Client: The target is a glutaredoxin domain-containing protein from a eukaryote, and the binder is a 93-residue minibinder.
Target sequence: MSTFFRRLFYTTTPAMSEAAKQKAQKLIDENAVMVFSKSYCPYCTATKTKLKGMGAKYNVLELDQIDDGSAIQDALEKITGQRSVPNIFIGQKHIGGNSDFQALDNSESLIKAAGAL
Starting binder: DLYEELEELKEELEEIEDDVEILRKVKEFIERVHGASDGEDEKKFDVIFELFDFLRERIINPEEIRRWKSSFPKYGPKETIEELDKVIEKLEQ

Computed backbone of the complex, before any changes:
């Protein structure tokens, strides 16, 4: 017997995909600094630690802790070309992941211009 | 692209009923991702954890997956591969 019950394969509907895209875009639009994150991810932690150390105002969505997290991650890939977390936005501009954020020479200037410092 | 490879694996695993064969393919995939030179650790980490979530929901006992998710950030893929070998050996008995 299999390890657990097999399920029917599920597919994302167009309505679910559009709702996730609207949710992701709303969070990007409404926040000067927005981080799409997973709570267990050390690279996400590194991003949050740098933002906190700078005293930046930022918002976080922990995709692993919500039911539509995978759909939002799919939507972010369609919006930006990046599926991986952290997925970071400053002033509605896509910064990239933790390595991109850590490599920015002007991160304080960008965050200040966005109104989060 | 590791995400495309992950989607291909998920489709393949849906067709396999033998738990040992499933675990061997999972092990091979983790080894492939660990050895990949397309170098974003963030992508490799995320791809592995998406695989864990897929397995937990459809194929493998949630307690096994919870243990792997707890250990992987600390010890990397080698410890998960060793645990997979132990589970495969136990199931073959």
């Amino acid at each position: 017997m299999s390890t657990f019950f097999r399920r029917l394969f599920y597919t994302t509907t167009p309505a679910m995909s559009e709702a996730a895209k609207q949710k992701a875009q709303k969070l990007i639009d409404e926040n000067a600094v927005m981080v799409f994150s997973k709570s267990y991810c050390p690279y996400c932690t590194a991003t949050k630690t740098k933002l906190k150390g700078m005293g930046a105002k930022y918002n976080v969505l922990e995709l692993d802790q919500i039911d539509d997290g995978s759909a939002i991650q799919d939507a972010l890939e369609k919006i930006t070309g990046q599926r991986s977390v952290p997925n970071i936005f400053i002033g509605q501009k896509h910064i990239g992941g933790n390595s991109d954020f850590q490599a920015l020479d002007n991160s304080e200037s960008l965050i200040k211009a966005a109104g989060a410092l | 692209d590791l995400y495309e490879e992950l989607e291909e694996l998920k489709e393949e695993l849906e067709e396999i009923e033998d738990d040992v064969e499933i675990l061997r393919k999972v092990k091979e995939f983790i080894e492939r991702v660990h050895g990949a030179s397309d170098g974003e650790d963030e992508k490799k980490f995320d791809v592995i954890f998406e695989l864990f979530d897929f397995l937990r929901e459809r194929i493998i006992n949630p307690e096994e997956i919870r243990r792997w998710k707890s250990s992987f950030p600390k010890y990397g893929p080698k410890e998960t591969i060793e645990e997979l070998d132990k589970v495969i050996e136990k199931l073959e008995q």
Structures and outcomes alike are a prediction model's reading of the interface; none of them is a lab measurement.

Client: Step 1 is E14Q, in the binder's first helix. What does E14 touch, and what does the edit do?

Consultant: For the starting binder the model doesn't settle on a docked position, so no contact of E14 can be trusted. Predicted binding is essentially unchanged, and the incumbent stays. Q14 has no reliable placement either. The edit removes a negative charge at similar size, and that alone seems to matter little here.

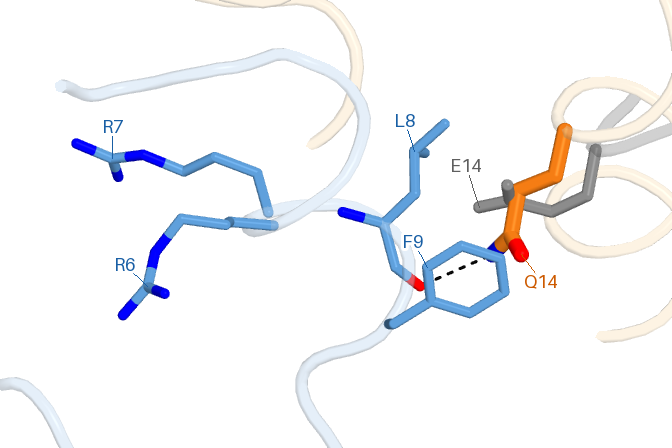
Close-up of E14Q, with the old side chain in gray, the new one in orange and target residues R6, R7, L8 and F9 in blue. Each close-up shows one of several predicted models, with close polar atoms joined by dashes; the text follows the consensus of the predictions, so the two can differ.

Client: Step 2 is E14R/F49N. F49 sits in the third helix, and neither old residue has a dependable contact. How does the pair fare?

Consultant: It is predicted to bind worse, so both edits are dropped. There is still no settled pose, and the contacts can't say why. One edit reverses a charge and the other trades a large nonpolar ring for a small polar group; either could be responsible.

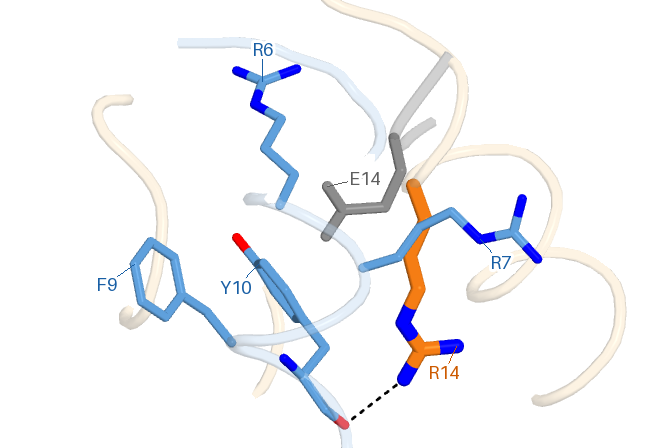
Close-up of E14R, with target residues R6, R7, F9 and Y10.

Client: Step 3 is E42P/F49Y, both in the third helix, again with no old contacts to rely on. Does the incumbent change?

Consultant: No. The double edit is expected to be a weaker binder, and its docking remains unresolved. Proline is often poorly tolerated within a helix, which may count against E42P, but F49Y changes at the same time and the two can't be separated.

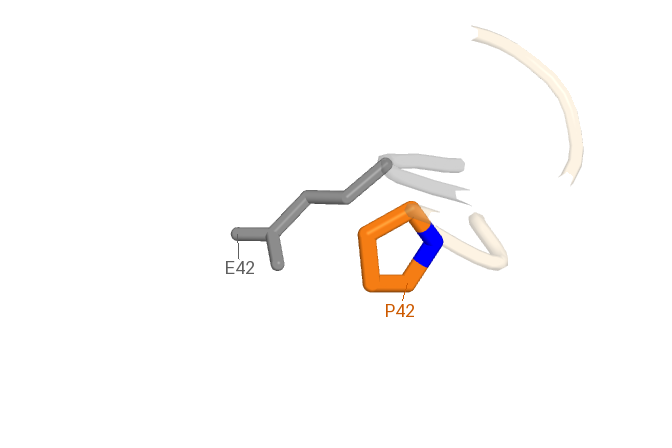
Close-up of E42P, the old binder laid onto the new pose, with no target residue close enough to be drawn.

Client: Step 4 is a single edit, F45K, in the third helix. F45 has no trustworthy contact yet. What happens?

Consultant: The edit is expected to hurt, and F45 stays. K45 has no reliable contacts to examine. The likely problem is replacing a large nonpolar ring with a charged chain.

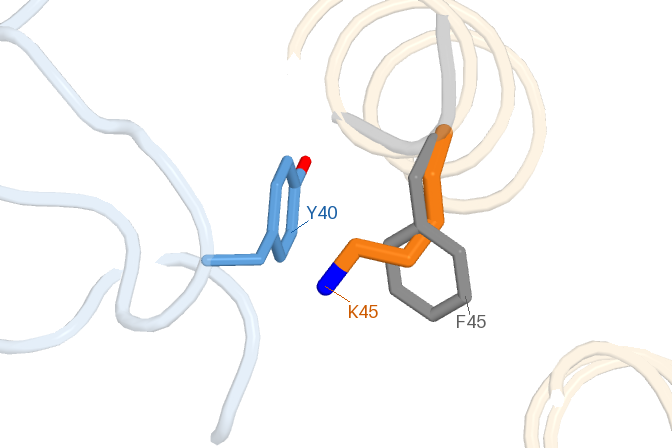
Close-up of F45K, the old binder laid onto the new pose, with target residue Y40.

Client: Step 5 is E50R, also alone and also in the third helix. E50's surroundings are equally uncertain. What is the outcome?

Consultant: Predicted binding is reduced, so E50 is kept. No dependable contact of R50 explains it. The target does carry several arginines and lysines, so turning a negative side chain positive may add repulsion.

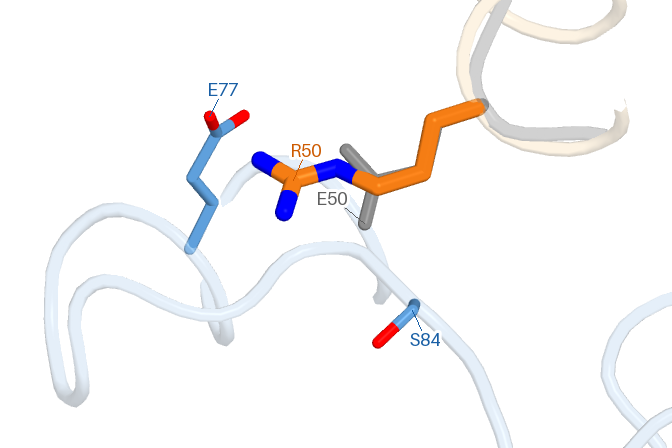
Close-up of E50R, the old binder laid onto the new pose, with target residues E77 and S84.

Client: Step 6 is E17D/E42R. Residue 17 is in the loop after the first helix and residue 42 is in the third helix; neither has an established partner. Is the pair carried forward?

Consultant: It isn't; the pair is predicted to bind worse. The pose is still unsettled. E17D only shortens an acidic side chain, while E42R reverses a charge, so E42R is the more drastic change, though nothing here isolates it.

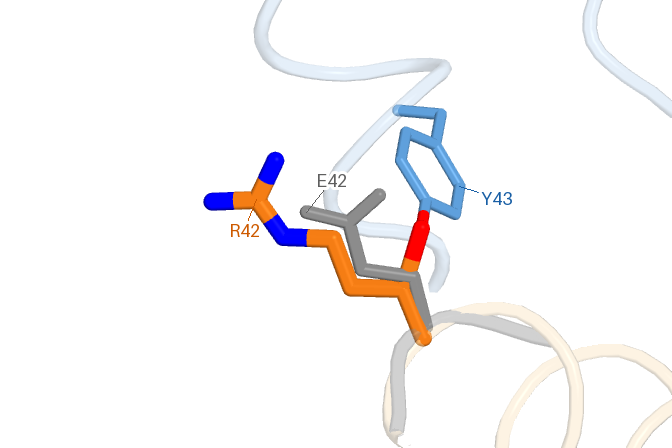
Close-up of E42R, the old binder laid onto the new pose, with target residue Y43.

Client: Step 7 is D53Q, in the third helix. D53 has no reliable contact. What does glutamine do there?

Consultant: It is expected to help, and D53Q joins the incumbent. The model now settles on a docked position, yet Q53 itself makes no steady contact with the target. The edit replaces a negative charge with a longer neutral side chain, but the contacts don't show why that helps.

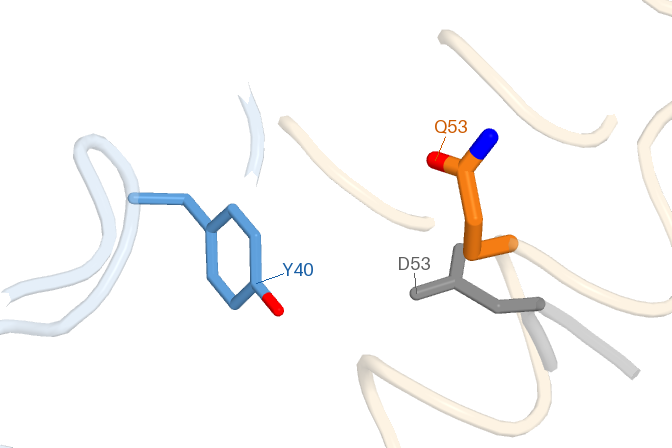
Close-up of D53Q, with target residue Y40.

Client: With a docked position to read, step 8 is I16P/F45Y. I16, in the loop after the first helix, has no steady contact, while F45 packs against the target's P42 and Y43. How does this compare?

Consultant: This version is expected to be a weaker binder, and the incumbent holds. The confident docking is lost, along with any reliable contact for P16 or Y45. Tyrosine keeps the ring but adds a polar hydroxyl, which may suit a nonpolar contact less well; I16P could equally be at fault.

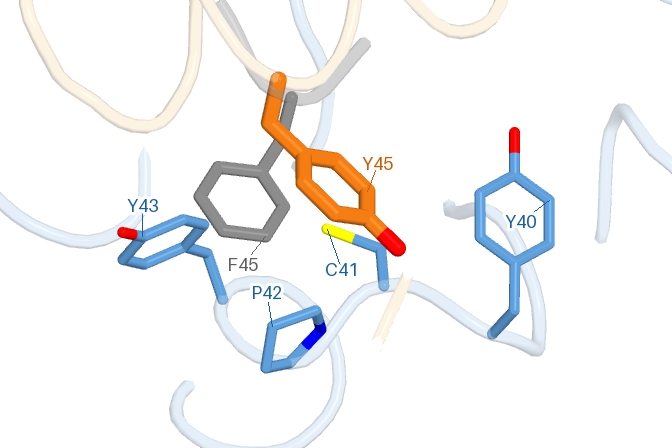
Close-up of F45Y, with target residues Y40, C41, P42 and Y43.

Client: Step 9 is F49D, alone. F49 packs on the target's Y40. What follows from swapping the ring for an acid?

Consultant: Predicted binding is improved, and D49 is carried forward. It forms a salt bridge with the target's K38 and a hydrogen bond to Y40, and still packs on Y40. The pose shifts, and E50 loses its own salt bridge with K38 and its hydrogen bond to the target's Q73. An acid facing a lysine is the likely gain.

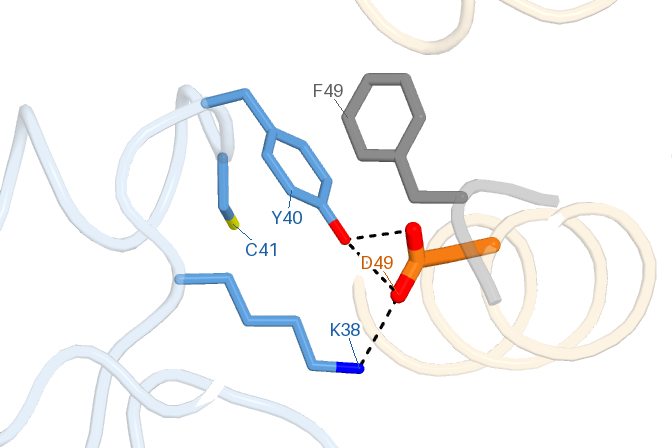
Close-up of F49D, with target residues K38, Y40 and C41.

Client: Step 10 is F45V, alone. F45 now packs across the target's Y40, C41, P42 and Y43. Is a smaller nonpolar side chain enough?

Consultant: It is predicted to bind far worse, so F45 stays. V45 has no reliable contacts because the docking is no longer confident. Valine is nonpolar too, so the likely loss is the size of the phenylalanine ring.

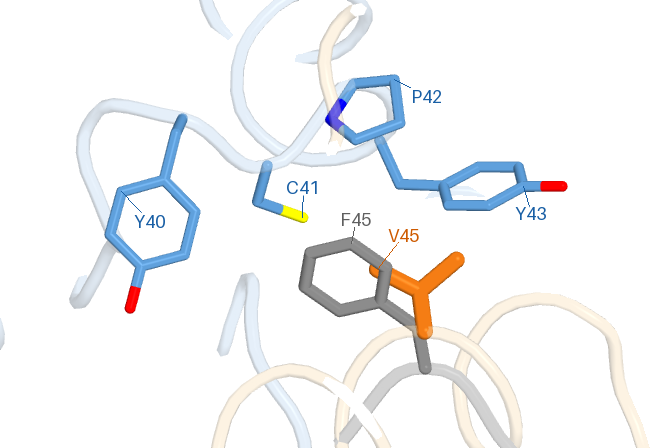
Close-up of F45V, with target residues Y40, C41, P42 and Y43.

Client: Step 11 is D41Q/E42R/R58Y/I60V. In the third helix, D41 packs on the target's Y43; E42 packs on Y43 and N98 and hydrogen-bonds to the backbone of N98 and S99 and to the S99 side chain. In the loop after it, R58 lies near the target's R6, a like charge, and I60 has no steady contact. What happens?

Consultant: Predicted binding is sharply reduced, and none of the four is kept. No trustworthy contacts remain. R58Y removes a like-charge clash, but the set also removes two acids, including the well-connected E42. That may be the greater cost, though the edits can't be told apart.

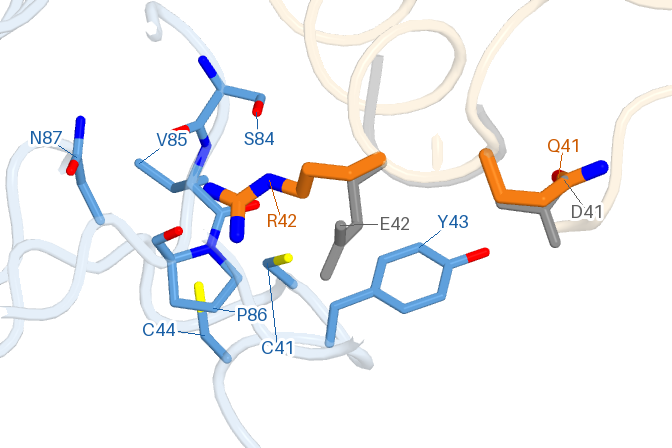
Close-up of E42R and D41Q, the variant laid onto the earlier design's pose, with target residues C41, Y43, C44, S84, V85, P86 and N87.

Client: Step 12 is I22M/D49A/R58I. I22, in the second helix, has no steady contact; D49 has its salt bridge with K38 and its hydrogen bond and packing on Y40; R58 is still near R6. Does this trio do better?

Consultant: It is predicted to bind worse, so the incumbent remains. M22 now packs on the target's F4 and F5, and I58 lightly brushes F5, R6 and R7. The pose shifts, with Y3 reaching S84 and E50 hydrogen-bonding to Q73. A49 keeps only the packing on Y40, and losing the charge pairing with K38 may outweigh the new contacts.

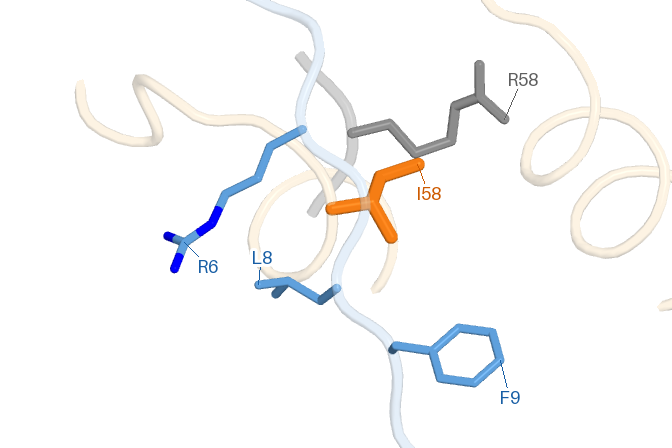
Close-up of R58I, with target residues R6, L8 and F9.

Client: Step 13 is Y3I/L13Y/D41L/D49N. In the first helix, Y3 packs on the target's R83 and L13 has no steady contact. D41 packs on Y43, and D49 keeps its links to K38 and Y40. What is predicted?

Consultant: A much weaker binder is expected, and all four edits are dropped. The docking is no longer confident. D49N removes the charge that pairs with K38, and Y3I removes an aromatic ring; either may contribute, and the set doesn't separate them.

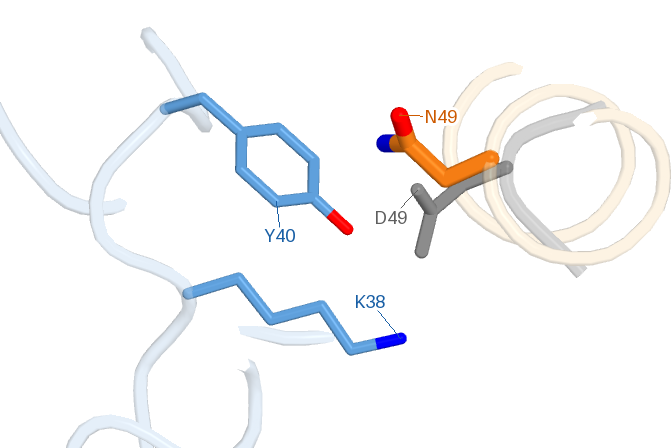
Close-up of D49N, the variant laid onto the earlier design's pose, with target residues K38 and Y40.

Client: Step 14 is I59P/K69H. I59 is in the loop after the third helix and K69 is in the fourth helix; neither has a steady contact. Is the pair worth keeping?

Consultant: The pair is expected to help, and both edits enter the incumbent. P59 still makes no steady contact, and H69 only grazes the target's Y40. The pose shifts and E50 now packs on R83. These small changes don't clearly explain the gain or say which edit earns it.

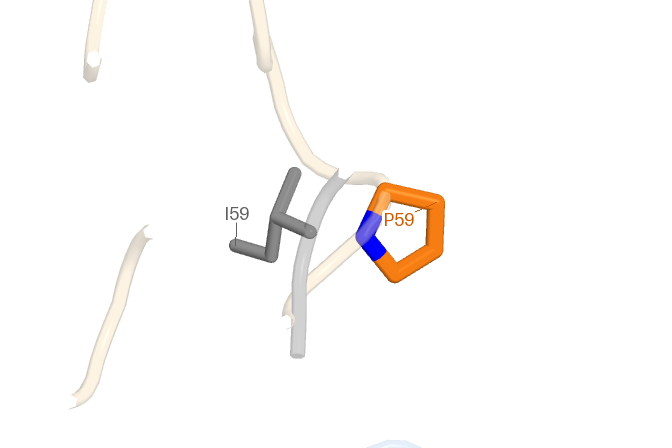
Close-up of I59P, with no target residue close enough to be drawn.

Client: Step 15 is E17D/D19K/D46N. E17 and D19, in the loop and the start of the second helix, have no steady contacts. D46, in the third helix, has a salt bridge with the target's K38, a hydrogen bond to Q73 and packing on S84. What becomes of it?

Consultant: The triple edit is predicted to bind better and is carried forward. N46 gives up the salt bridge and the Q73 bond, but keeps S84 and hydrogen-bonds to the backbone of V85. The pose shifts: Q53 hydrogen-bonds to K38 and H69 to Y40, while Y3 leaves R83 and D41 leaves Y43. The new polar contacts may make up for the lost ones; no single edit can claim the gain.

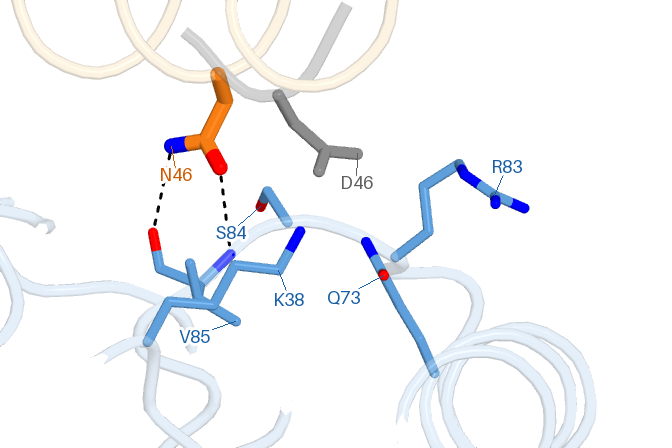
Close-up of D46N, with target residues K38, Q73, R83, S84 and V85.

Client: Step 16 is E14M/R56E. E14 just grazes the target's F5, and R56, in the third helix, has no steady contact. Does the pair displace the incumbent?

Consultant: Predicted binding is reduced, so it doesn't. M14 gains packing on the target's R7, while E56 touches nothing steadily. Methionine gives up a negative charge near an arginine-bearing stretch, which may matter, but the contacts don't settle it.

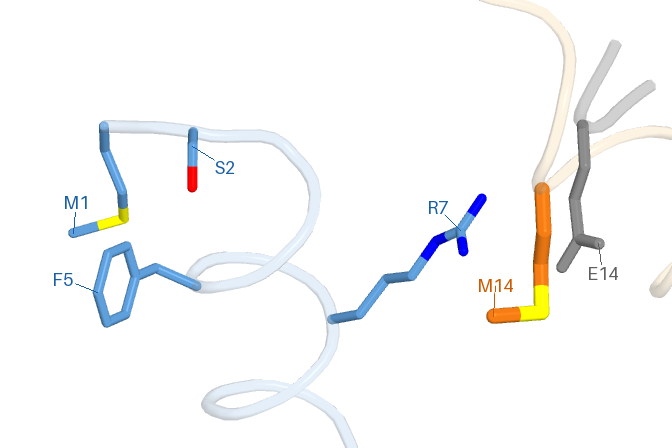
Close-up of E14M, with target residues M1, S2, F5 and R7.

Client: Step 17 is E14D/D41P/E50D/E57L. E14 grazes F5, D41 lightly meets Y43, E50 packs on R83 and forms a salt bridge with it, and E57, in the third helix, brushes F9, Y10 and S70. How does this set compare?

Consultant: It is expected to be a stronger binder, and all four edits are kept. D50 preserves both the packing and the salt bridge with R83. D14 lies lightly against T3 and R6, P41 still grazes Y43, and L57 has no steady contact. K10 now sits near R83, a like charge that should not help. The contacts don't explain the gain or assign it to one edit.

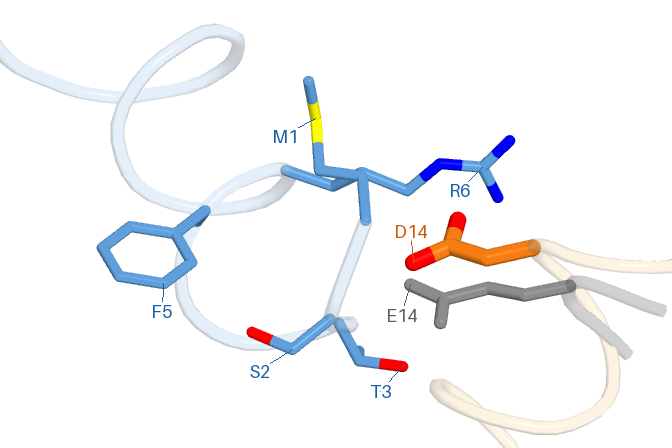
Close-up of E14D, with target residues M1, S2, T3, F5 and R6.

Client: Step 18 is Y3W/D18S. Y3 only skims the target's S84, and D18, in the loop after the first helix, has no steady contact. What do these two bring?

Consultant: Predicted binding is improved, and both are carried forward. W3 packs on the target's R83 and S84, while S18 makes no steady contact; elsewhere, the binder's P73 loses its packing on Y40. Tryptophan's larger aromatic surface is a plausible source of the gain, though D18S is not ruled out.

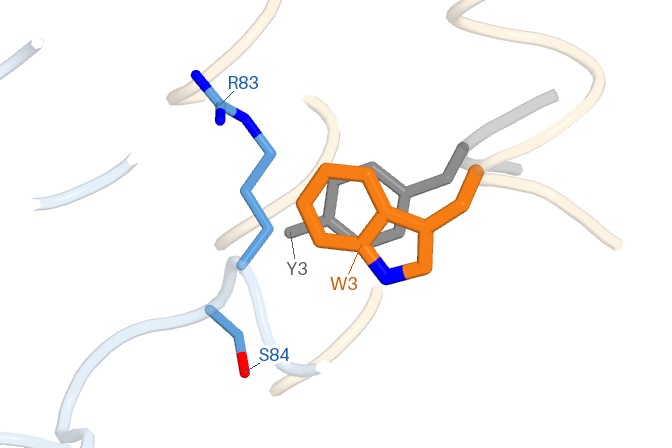
Close-up of Y3W, with target residues R83 and S84.

Client: Step 19 is D17Y/E42Q/D49N/Q53H. D17 packs on the target's M1 and hydrogen-bonds to the backbone of S2. E42 keeps its contacts with Y43, N98 and S99, D49 its links to K38 and Y40, and Q53 hydrogen-bonds to K38 and Q73. What is the result?

Consultant: The set is predicted to bind far worse, and the incumbent stands. None of the four new residues has a reliable contact. Three acids are lost at once, one of them paired with K38, which is a likely cause, but their shares can't be divided.

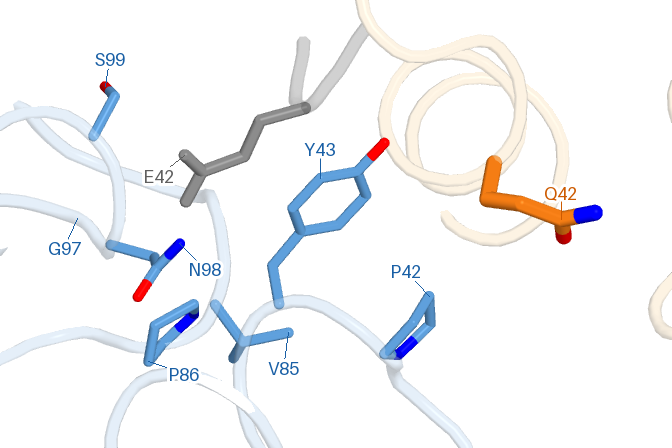
Close-up of E42Q, the variant laid onto the earlier design's pose, with target residues P42, Y43, V85, P86, G97, N98 and S99.

Client: So which design is best overall?

Consultant: The incumbent from step 18, which is predicted to bind far better than the starting binder.
Best design: DLWEELEELKEELDEIDSKVEILRKVKEFIERVHGASDGEPEKKFNVIDDLFQFLRLRPINPEEIRRWHSSFPKYGPKETIEELDKVIEKLEQ

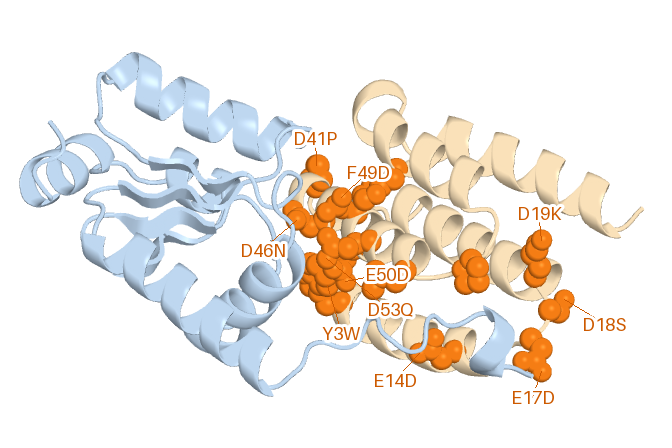
The whole final complex, with the target in pale blue, the binder in pale orange and the side chains that differ from the start as orange spheres.

Client: What does this target want from a binder?

Consultant: The predictions favor a third helix that combines one large nonpolar ring with well-placed acids and neutral polar groups. F45 is the clearest anchor, packing on the target's Y40, C41, P42 and Y43. Lysine and valine each lose there alone, and tyrosine loses alongside I16P, so keep phenylalanine.

Position 49 favors aspartate, which reaches K38 and Y40. The gain from F49D is isolated; alanine and asparagine lose only in company, but consistently. Position 50 favors an acid facing R83: arginine loses alone, while aspartate arrives within a successful group.

E42 is best left alone. It meets Y43, N98 and S99, and proline, arginine and glutamine all appear in losing sets, though never by themselves. At 53, glutamine helps alone and later bonds to K38 and Q73; histidine is tried only in a losing group.

Other preferences are more tentative. N46 reaches S84 and the backbone of V85, W3 covers R83 and S84, D17 meets M1 and S2, and H69 bonds to Y40, but each arrives with other edits. I22, P59 and I60 pack on F5, and L57 on Y10, which suggests nonpolar side chains suit that edge.

Avoid shrinking F45, and avoid stripping acids that face K38 or R83. Be wary of positive charge near the target's arginines: K10 lies close to R83 in the best design, and no step tests a replacement. R58 once sat near R6, but its replacements appear only in losing sets, so that question stays open.